Designing a minibinder against a bacterial DUF2780 protein

The target was a bacterial DUF2780 domain-containing protein, possibly just one domain of it. Its site was a largely helical surface rich in leucines and small residues, with a few polar and charged side chains.

Target sequence: MELIKLLTEKLGVSQDQAQGGAGLLFQLAKDKLGPEDFGQIAQQVPGIDAMVESAPESGMLGSALKGLASGLGGGNAGLGNLAGLAGGFSKLGMDSGMIGKFVPVLLSFVQAKGGEALKGMLSRALS

Starting binder, 64 residues: SSSEADEELADVVRGIIAYLRVLKKEGNSEDVREKAQDIRNVIKATGNEELLEEKEEELDELES

This is the structural model for those sequences.
Amino acid sequence: MELIKLLTEKLGVSQDQAQGGAGLLFQLAKDKLGPEDFGQIAQQVPGIDAMVESAPESGMLGSALKGLASGLGGGNAGLGNLAGLAGGFSKLGMDSGMIGKFVPVLLSFVQAKGGEALKGMLSRALS
Amino acid sequence: SSSEADEELADVVRGIIAYLRVLKKEGNSEDVREKAQDIRNVIKATGNEELLEEKEEELDELES
Repeated sequence: MELIKLLTEKLGVSQDQAQGGAGLLFQLAKDKLGPEDFGQIAQQVPGIDAMVESAPESGMLGSALKGLASGLGGGNAGLGNLAGLAGGFSKLGMDSGMIGKFVPVLLSFVQAKGGEALKGMLSRALS
Repeated sequence: SSSEADEELADVVRGIIAYLRVLKKEGNSEDVREKAQDIRNVIKATGNEELLEEKEEELDELES
């Protein structure tokens, strides 16, 4: 929708890449926030459920890095989620560095719709 | 130690670092610092000293 159009126009990615990449980031936020807080973001992002459903699975690389991070003797589950995010972007045919370009667009979109409080909520959920 | 595996690791690390730099600008410094330390440890565990040297400055920035 509006966000997908912004991503394709600003970043030069395909519609499938924009939808999948946004889906990966929103899925991470949804897992962190839970349904009530994520619902506040969803009210401002039309089509967010479809984006999350379009998110590719992290694949073997994400699972392997998660296992390695856990084997280093810590609660490194957050790093595994980030590795999965990077792997998902790669599956969509995007360089992993594109993650850093997606995030500002998502945060700015959410800020324009729901203000700094909603942007802050999303930012913290992505960390 | 395949060159394909090393490139894949470097791509993932670059992506995570780029992601963390954006989040650090948004005020998530403690979480970013922890993740950067975790990345450093993962690279060390894989034995990829070249990647660690290449990313040392960026990791130091994230941990600052």

The binder met this surface mainly through its first two helices. All structures and binding outcomes here were computed, not measured. Each variant was made from the best design so far, the incumbent, and compared with it. Swaps always refer to the binder.

The first variant was G15Y/L23Y. In the binder's first helix, Gly15 grazed target Ser96, Gly97 and Ile99, while Leu23 packed against target Leu126 and Ser127. The predicted interface was far worse than the starting design's. No reliable pose emerged, perhaps because one or both rings lacked room.

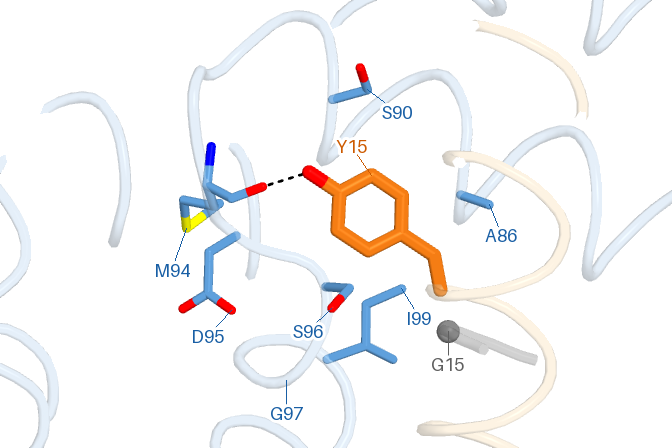
G15Y near target Ser96, Gly97 and Ile99, with the old side chain gray, the new one orange and target residues blue. Each close-up shows one of several predicted models, with close polar atoms joined by dashes; the description keeps to bonds found in a majority of the models.

N28F/I39V changed a loop asparagine that hydrogen-bonded to target Ser123 and touched Ser127, and a second-helix isoleucine resting on target Leu79. The modeled complex was stabilized, and this variant became the incumbent. Phe28 lay across target Ser123, Arg124 and Ser127, while Val39 hardly reached Leu79. The ring's broader packing may have outweighed the lost hydrogen bond, though neither swap was tested alone.

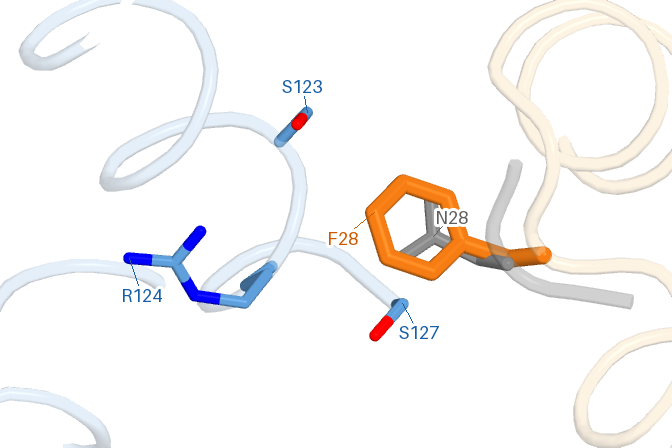
N28F beside target Ser123, Arg124 and Ser127.

E8D/L9M altered the first helix, where Glu8 hydrogen-bonded to the backbone of target Gly62 and Leu9 sat against target Leu65. The pair was predicted to weaken binding. Met9 touched target Leu61 and Leu65, but the shorter Asp8 lost the hydrogen bond. The binder's bonds from Asp11 to target Ser96 and from Arg14 to target Asp95 also disappeared, suggesting that the helix had shifted.

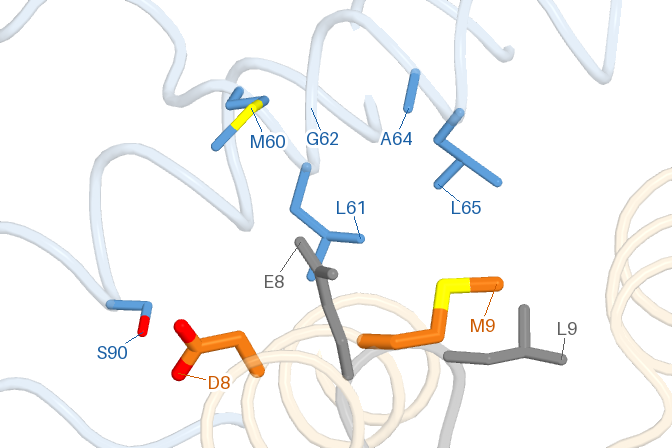
E8D/L9M near target Leu61, Gly62 and Leu65.

E8N/E26M replaced that same Glu8 along with Glu26, which packed on target Leu107 and formed a salt bridge with Lys119. The computed interface was worse than the incumbent's. Asn8 touched target Leu61 and Met26 touched Leu107 and Ser123, but this packing apparently could not repay the lost hydrogen bond and salt bridge.

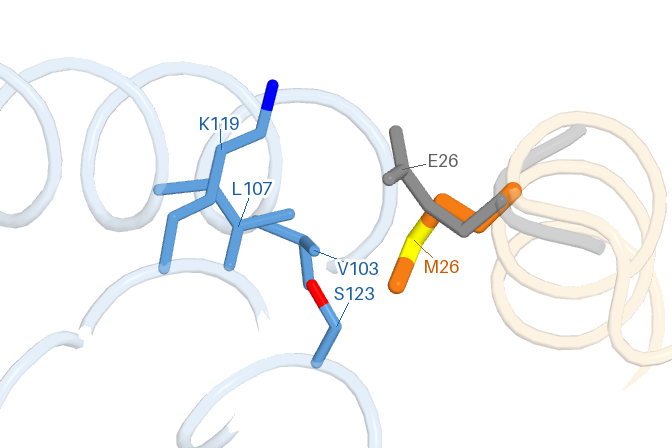
E26M among target Leu107, Lys119 and Ser123.

G15S added a small polar side chain where glycine skimmed target Ser96, Gly97 and Ile99. In modeling, the complex was severely destabilized. It had no dependable pose, suggesting that the helix lay too close to the target here even for serine.

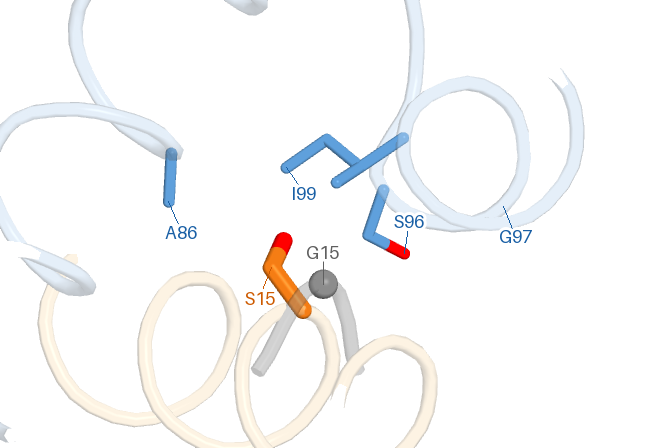
G15S facing target Ala86, Ser96, Gly97 and Ile99.

Y19R/L23K changed two first-helix residues. Tyr19 nestled among target Leu82, Leu85, Ile99, Val103 and Leu126 and hydrogen-bonded to the Leu126 backbone, while Leu23 covered Leu126 and Ser127. Predicted binding weakened drastically. No convincing pose was found, plausibly because burying positive charges in a nonpolar patch costs them their water without supplying a partner.

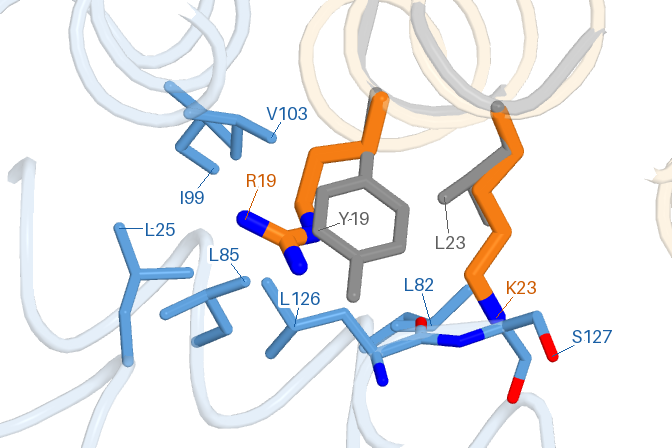
Y19R/L23K laid onto the earlier design's pose, near target Leu82, Ile99, Val103 and Leu126.

E8D/L20F combined a swap at Glu8, the partner of target Gly62, with one at Leu20, which only brushed target Leu82. The predicted interface fell far below the incumbent's. The pose was uncertain, so the cost could not be divided between a shortened acid and a ring that may have crowded its neighbors.

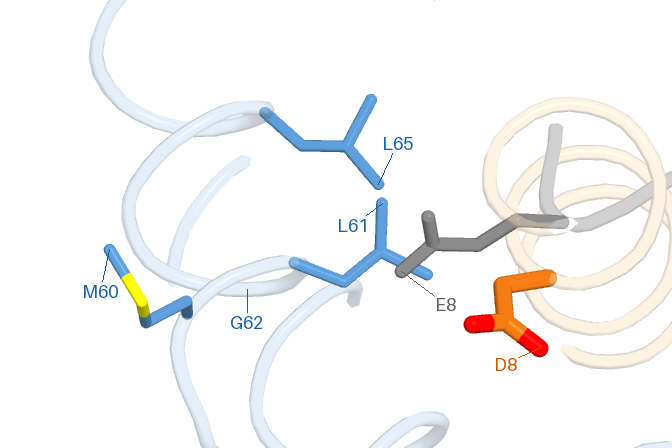
E8D near target Leu61, Gly62 and Leu65.

Y19F/L23E removed the hydroxyl that bonded Tyr19 to the backbone of target Leu126, and replaced the leucine lying on Leu126 and Ser127. The modeled complex was greatly destabilized. Phe19 kept the tyrosine's packing without its hydrogen bond, Glu23 touched only target Ser127, and binder Glu26 lost its salt bridge. Either swap could have contributed.

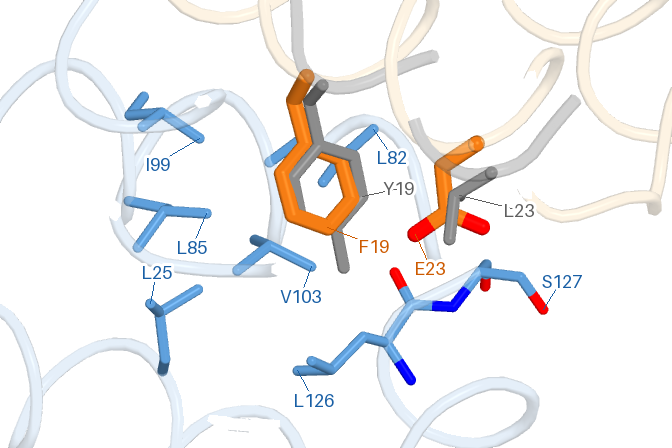
Y19F/L23E near target Leu82, Val103, Leu126 and Ser127.

R14K/K25R exchanged basic residues in the first helix, where Arg14 paired with target Asp95 and Lys25 had no steady contact. Binding was predicted to strengthen, making this the incumbent. Lys14 kept the salt bridge and also packed against Asp95, while Arg25 grazed target Pro104. Binder Asp11 and Gly15 gained backbone hydrogen bonds to target Ser96, hinting at a better-seated helix.

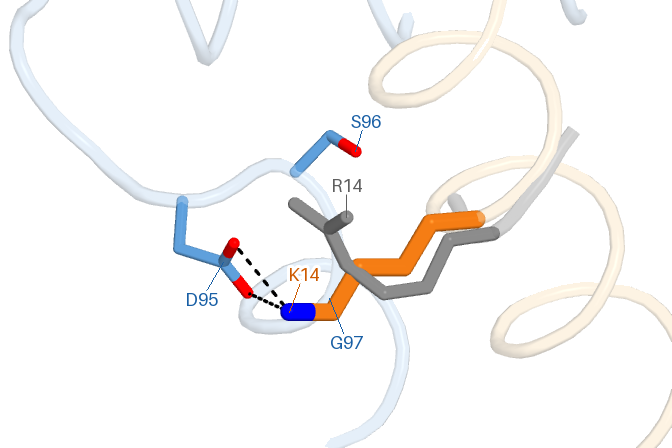
R14K beside target Asp95, Ser96 and Gly97.

E26D shortened the glutamate that lay on target Leu107 and paired with Lys119. The computed interface was much worse than the incumbent's. No trustworthy pose remained. Since the charge was unchanged, the missing methylene probably mattered for reach and packing.

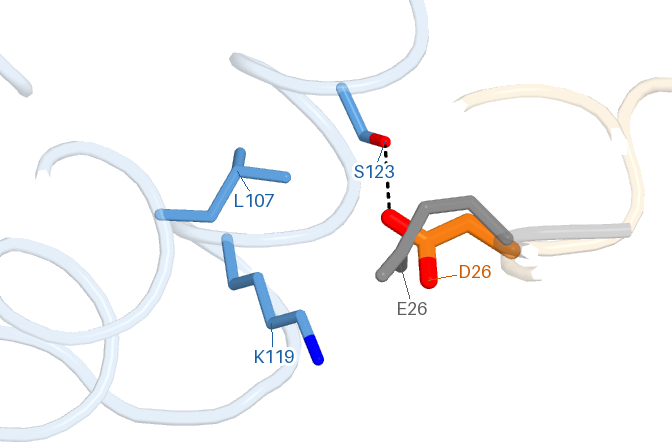
E26D near target Leu107, Lys119 and Ser123.

A5G/L23E replaced an alanine that brushed target Leu61 and the leucine covering target Leu126 and Ser127. When modeled, the complex was strongly destabilized. Gly5 made no steady contact, Glu23 again lost Leu126, and packing by binder Glu26, Phe28 and Lys35 thinned. A charge beside Leu126 was the likely problem, although glycine can also loosen a helix.

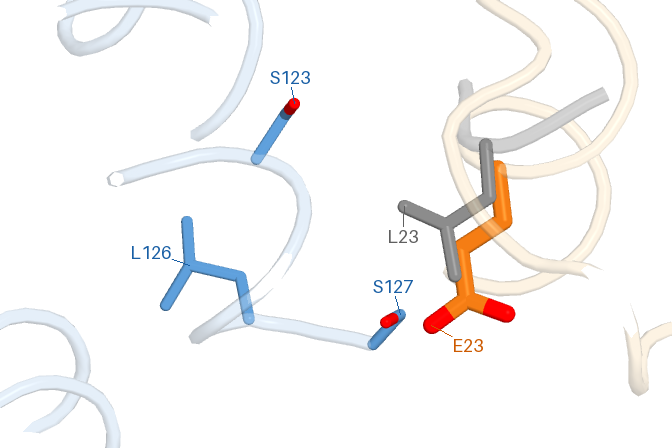
L23E beside target Ser123, Leu126 and Ser127.

D11A trimmed a first-helix aspartate that hydrogen-bonded to target Ser90 and Ser96 but sat near the like-charged Asp95. Predicted binding stayed about the same, and the incumbent stood. Ala11 kept only the backbone bond to Ser96, so relief from repulsion may have offset the lost side-chain bonds.

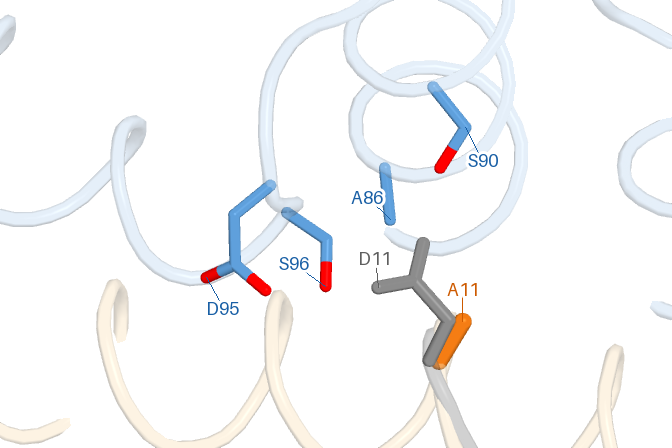
D11A near target Ser90, Asp95 and Ser96.

D11E lengthened the same aspartate, the partner of target Ser90 and Ser96. The predicted interface was better than the incumbent's, and the swap was carried forward. Glu11 gave up Ser90 and remained near Asp95, but packed on Ser96 and bonded to both its side chain and backbone. The extra reach seemed to allow a fuller grip on that serine.

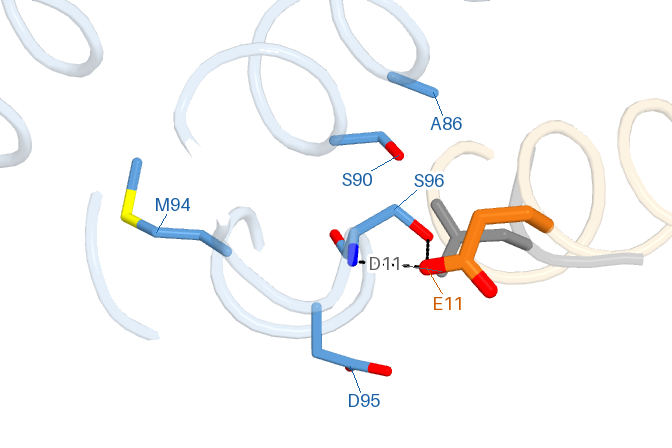
D11E near target Ser90, Asp95 and Ser96.

G15A added a methyl group to the glycine whose backbone now bonded to target Ser96. The modeled complex was heavily destabilized. Ala15 pressed against target Ala86 and Ser96 but lost that bond, and binder Glu11 and Ala18 each lost a contact. The methyl probably wedged the helix away, consistent with the serine and tyrosine results.

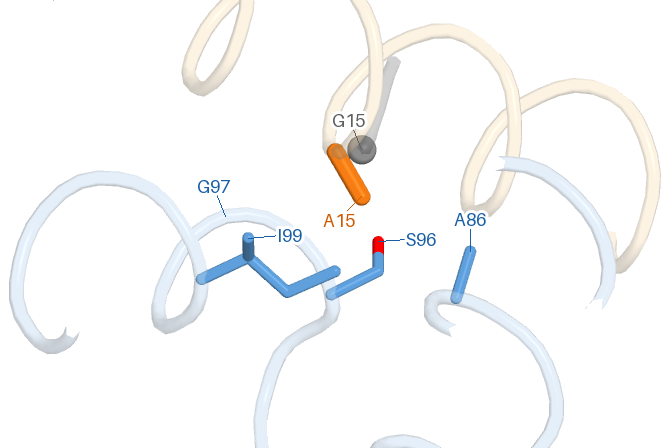
G15A facing target Ala86, Ser96, Gly97 and Ile99.

K14R restored arginine where lysine paired with target Asp95 and, in this incumbent, packed on Gly97. The swap was predicted to weaken binding greatly. Arg14 kept the salt bridge but not the Gly97 contact, a small change that hardly explained so large a drop. It did suggest that lysine had contributed to the earlier R14K/K25R gain.

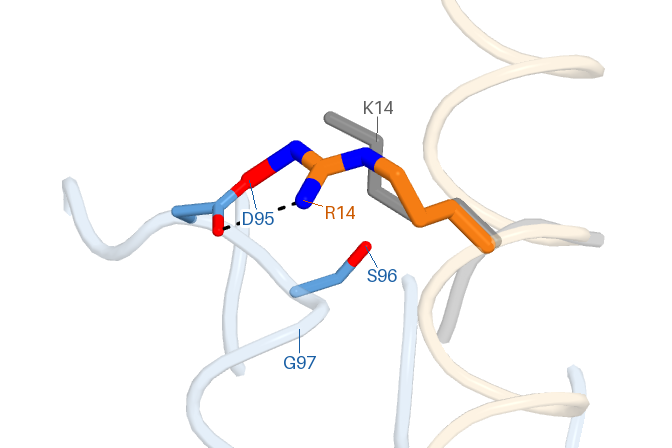
K14R beside target Asp95, Ser96 and Gly97.

D31S replaced a second-helix aspartate that by now only grazed target Ser127. The computed interface improved on the incumbent's, and the swap was kept. Ser31 made the same faint contact, so the contacts offered no explanation.

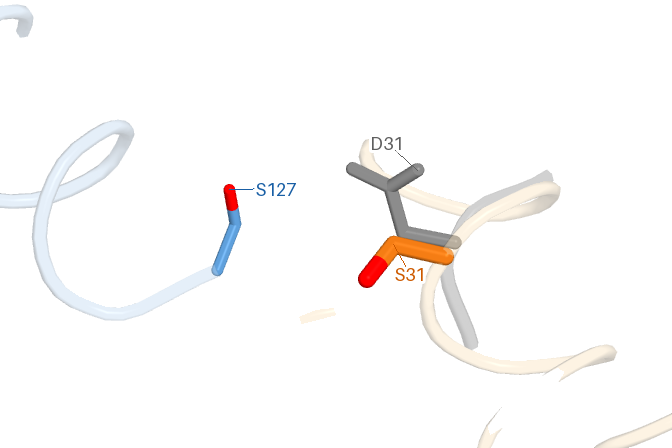
D31S near target Ser127.

L9F put a ring in place of the leucine resting on target Leu65. The modeled complex was sharply destabilized. Phe9 still packed on Leu65, which left the cause unclear, though a rigid ring may have fitted less comfortably.

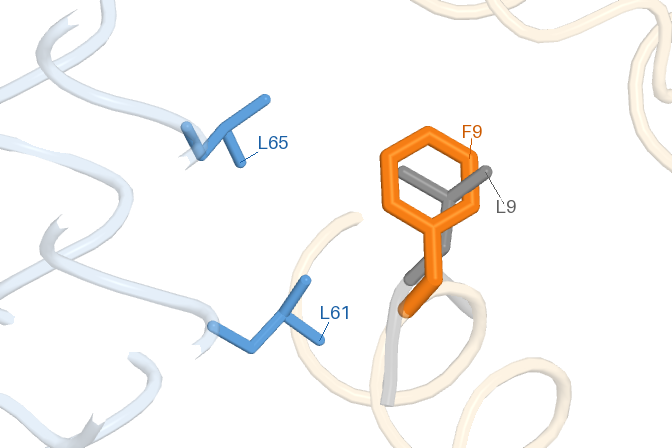
L9F beside target Leu61 and Leu65.

E34L replaced a second-helix glutamate with no lasting target contact. It left predicted binding essentially as it was and was not kept. Leu34 also found no partner, presumably lying too far from the target.

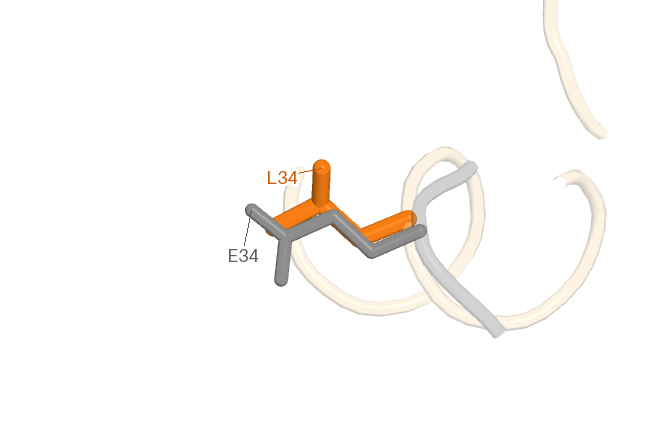
E34L, with no target residue close enough to be drawn.

S29K changed a second-helix serine that likewise had no steady contact. The predicted interface roughly equaled the incumbent's, which stayed in place. Lys29 engaged nothing, and a contact gained between binder Ala45 and target Leu72 made no evident difference.

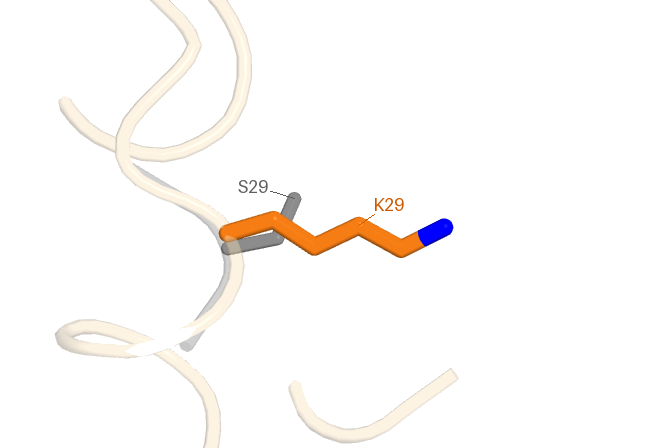
S29K, with no target residue near enough to be shown.

The best design overall carried D11E/R14K/K25R/N28F/D31S/I39V. Its interface was confidently predicted, and its modeled binding was far better than the starting design's.

Final binder: SSSEADEELAEVVKGIIAYLRVLKREGFSESVREKAQDVRNVIKATGNEELLEEKEEELDELES

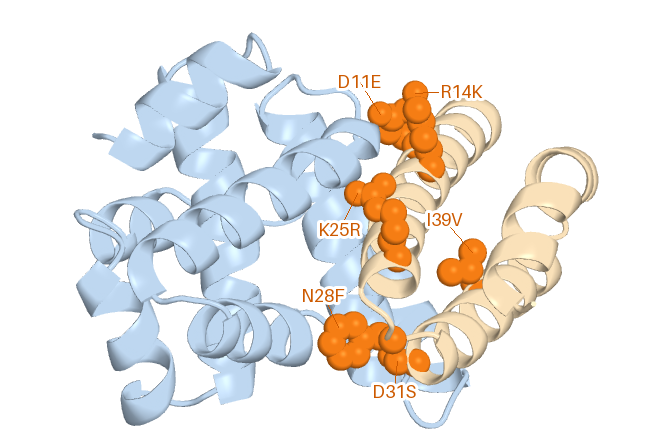
The final complex, with the target pale blue, the binder pale orange and side chains that differ from the start as orange spheres.

For this target, the predictions favored a closely seated first helix with a nonpolar face. Binder Leu9, Val12 and Ile16 covered the patch formed by target Leu65, Leu79, Leu82 and Ala83, and Tyr19 and Leu23 packed around target Leu126. Position 15 needed glycine, apparently to let the backbone approach target Ser96. Around this core, the models preferred binder Glu11 against Ser96, Lys14 against Asp95 and Glu26 against Lys119. They also favored Ser31 and, on evidence from paired swaps only, retaining Glu8 and placing Phe28 over target Ser123, Arg124 and Ser127.

The predictions argued against any side chain tried at binder position 15, a ring at 9, arginine at 14 and a shorter acid at 26. Variants placing charges at 19 or 23 also fared badly, always alongside a second swap. Even swaps that preserved charge could change the predicted outcome greatly, so length and shape deserved as much attention as chemical class.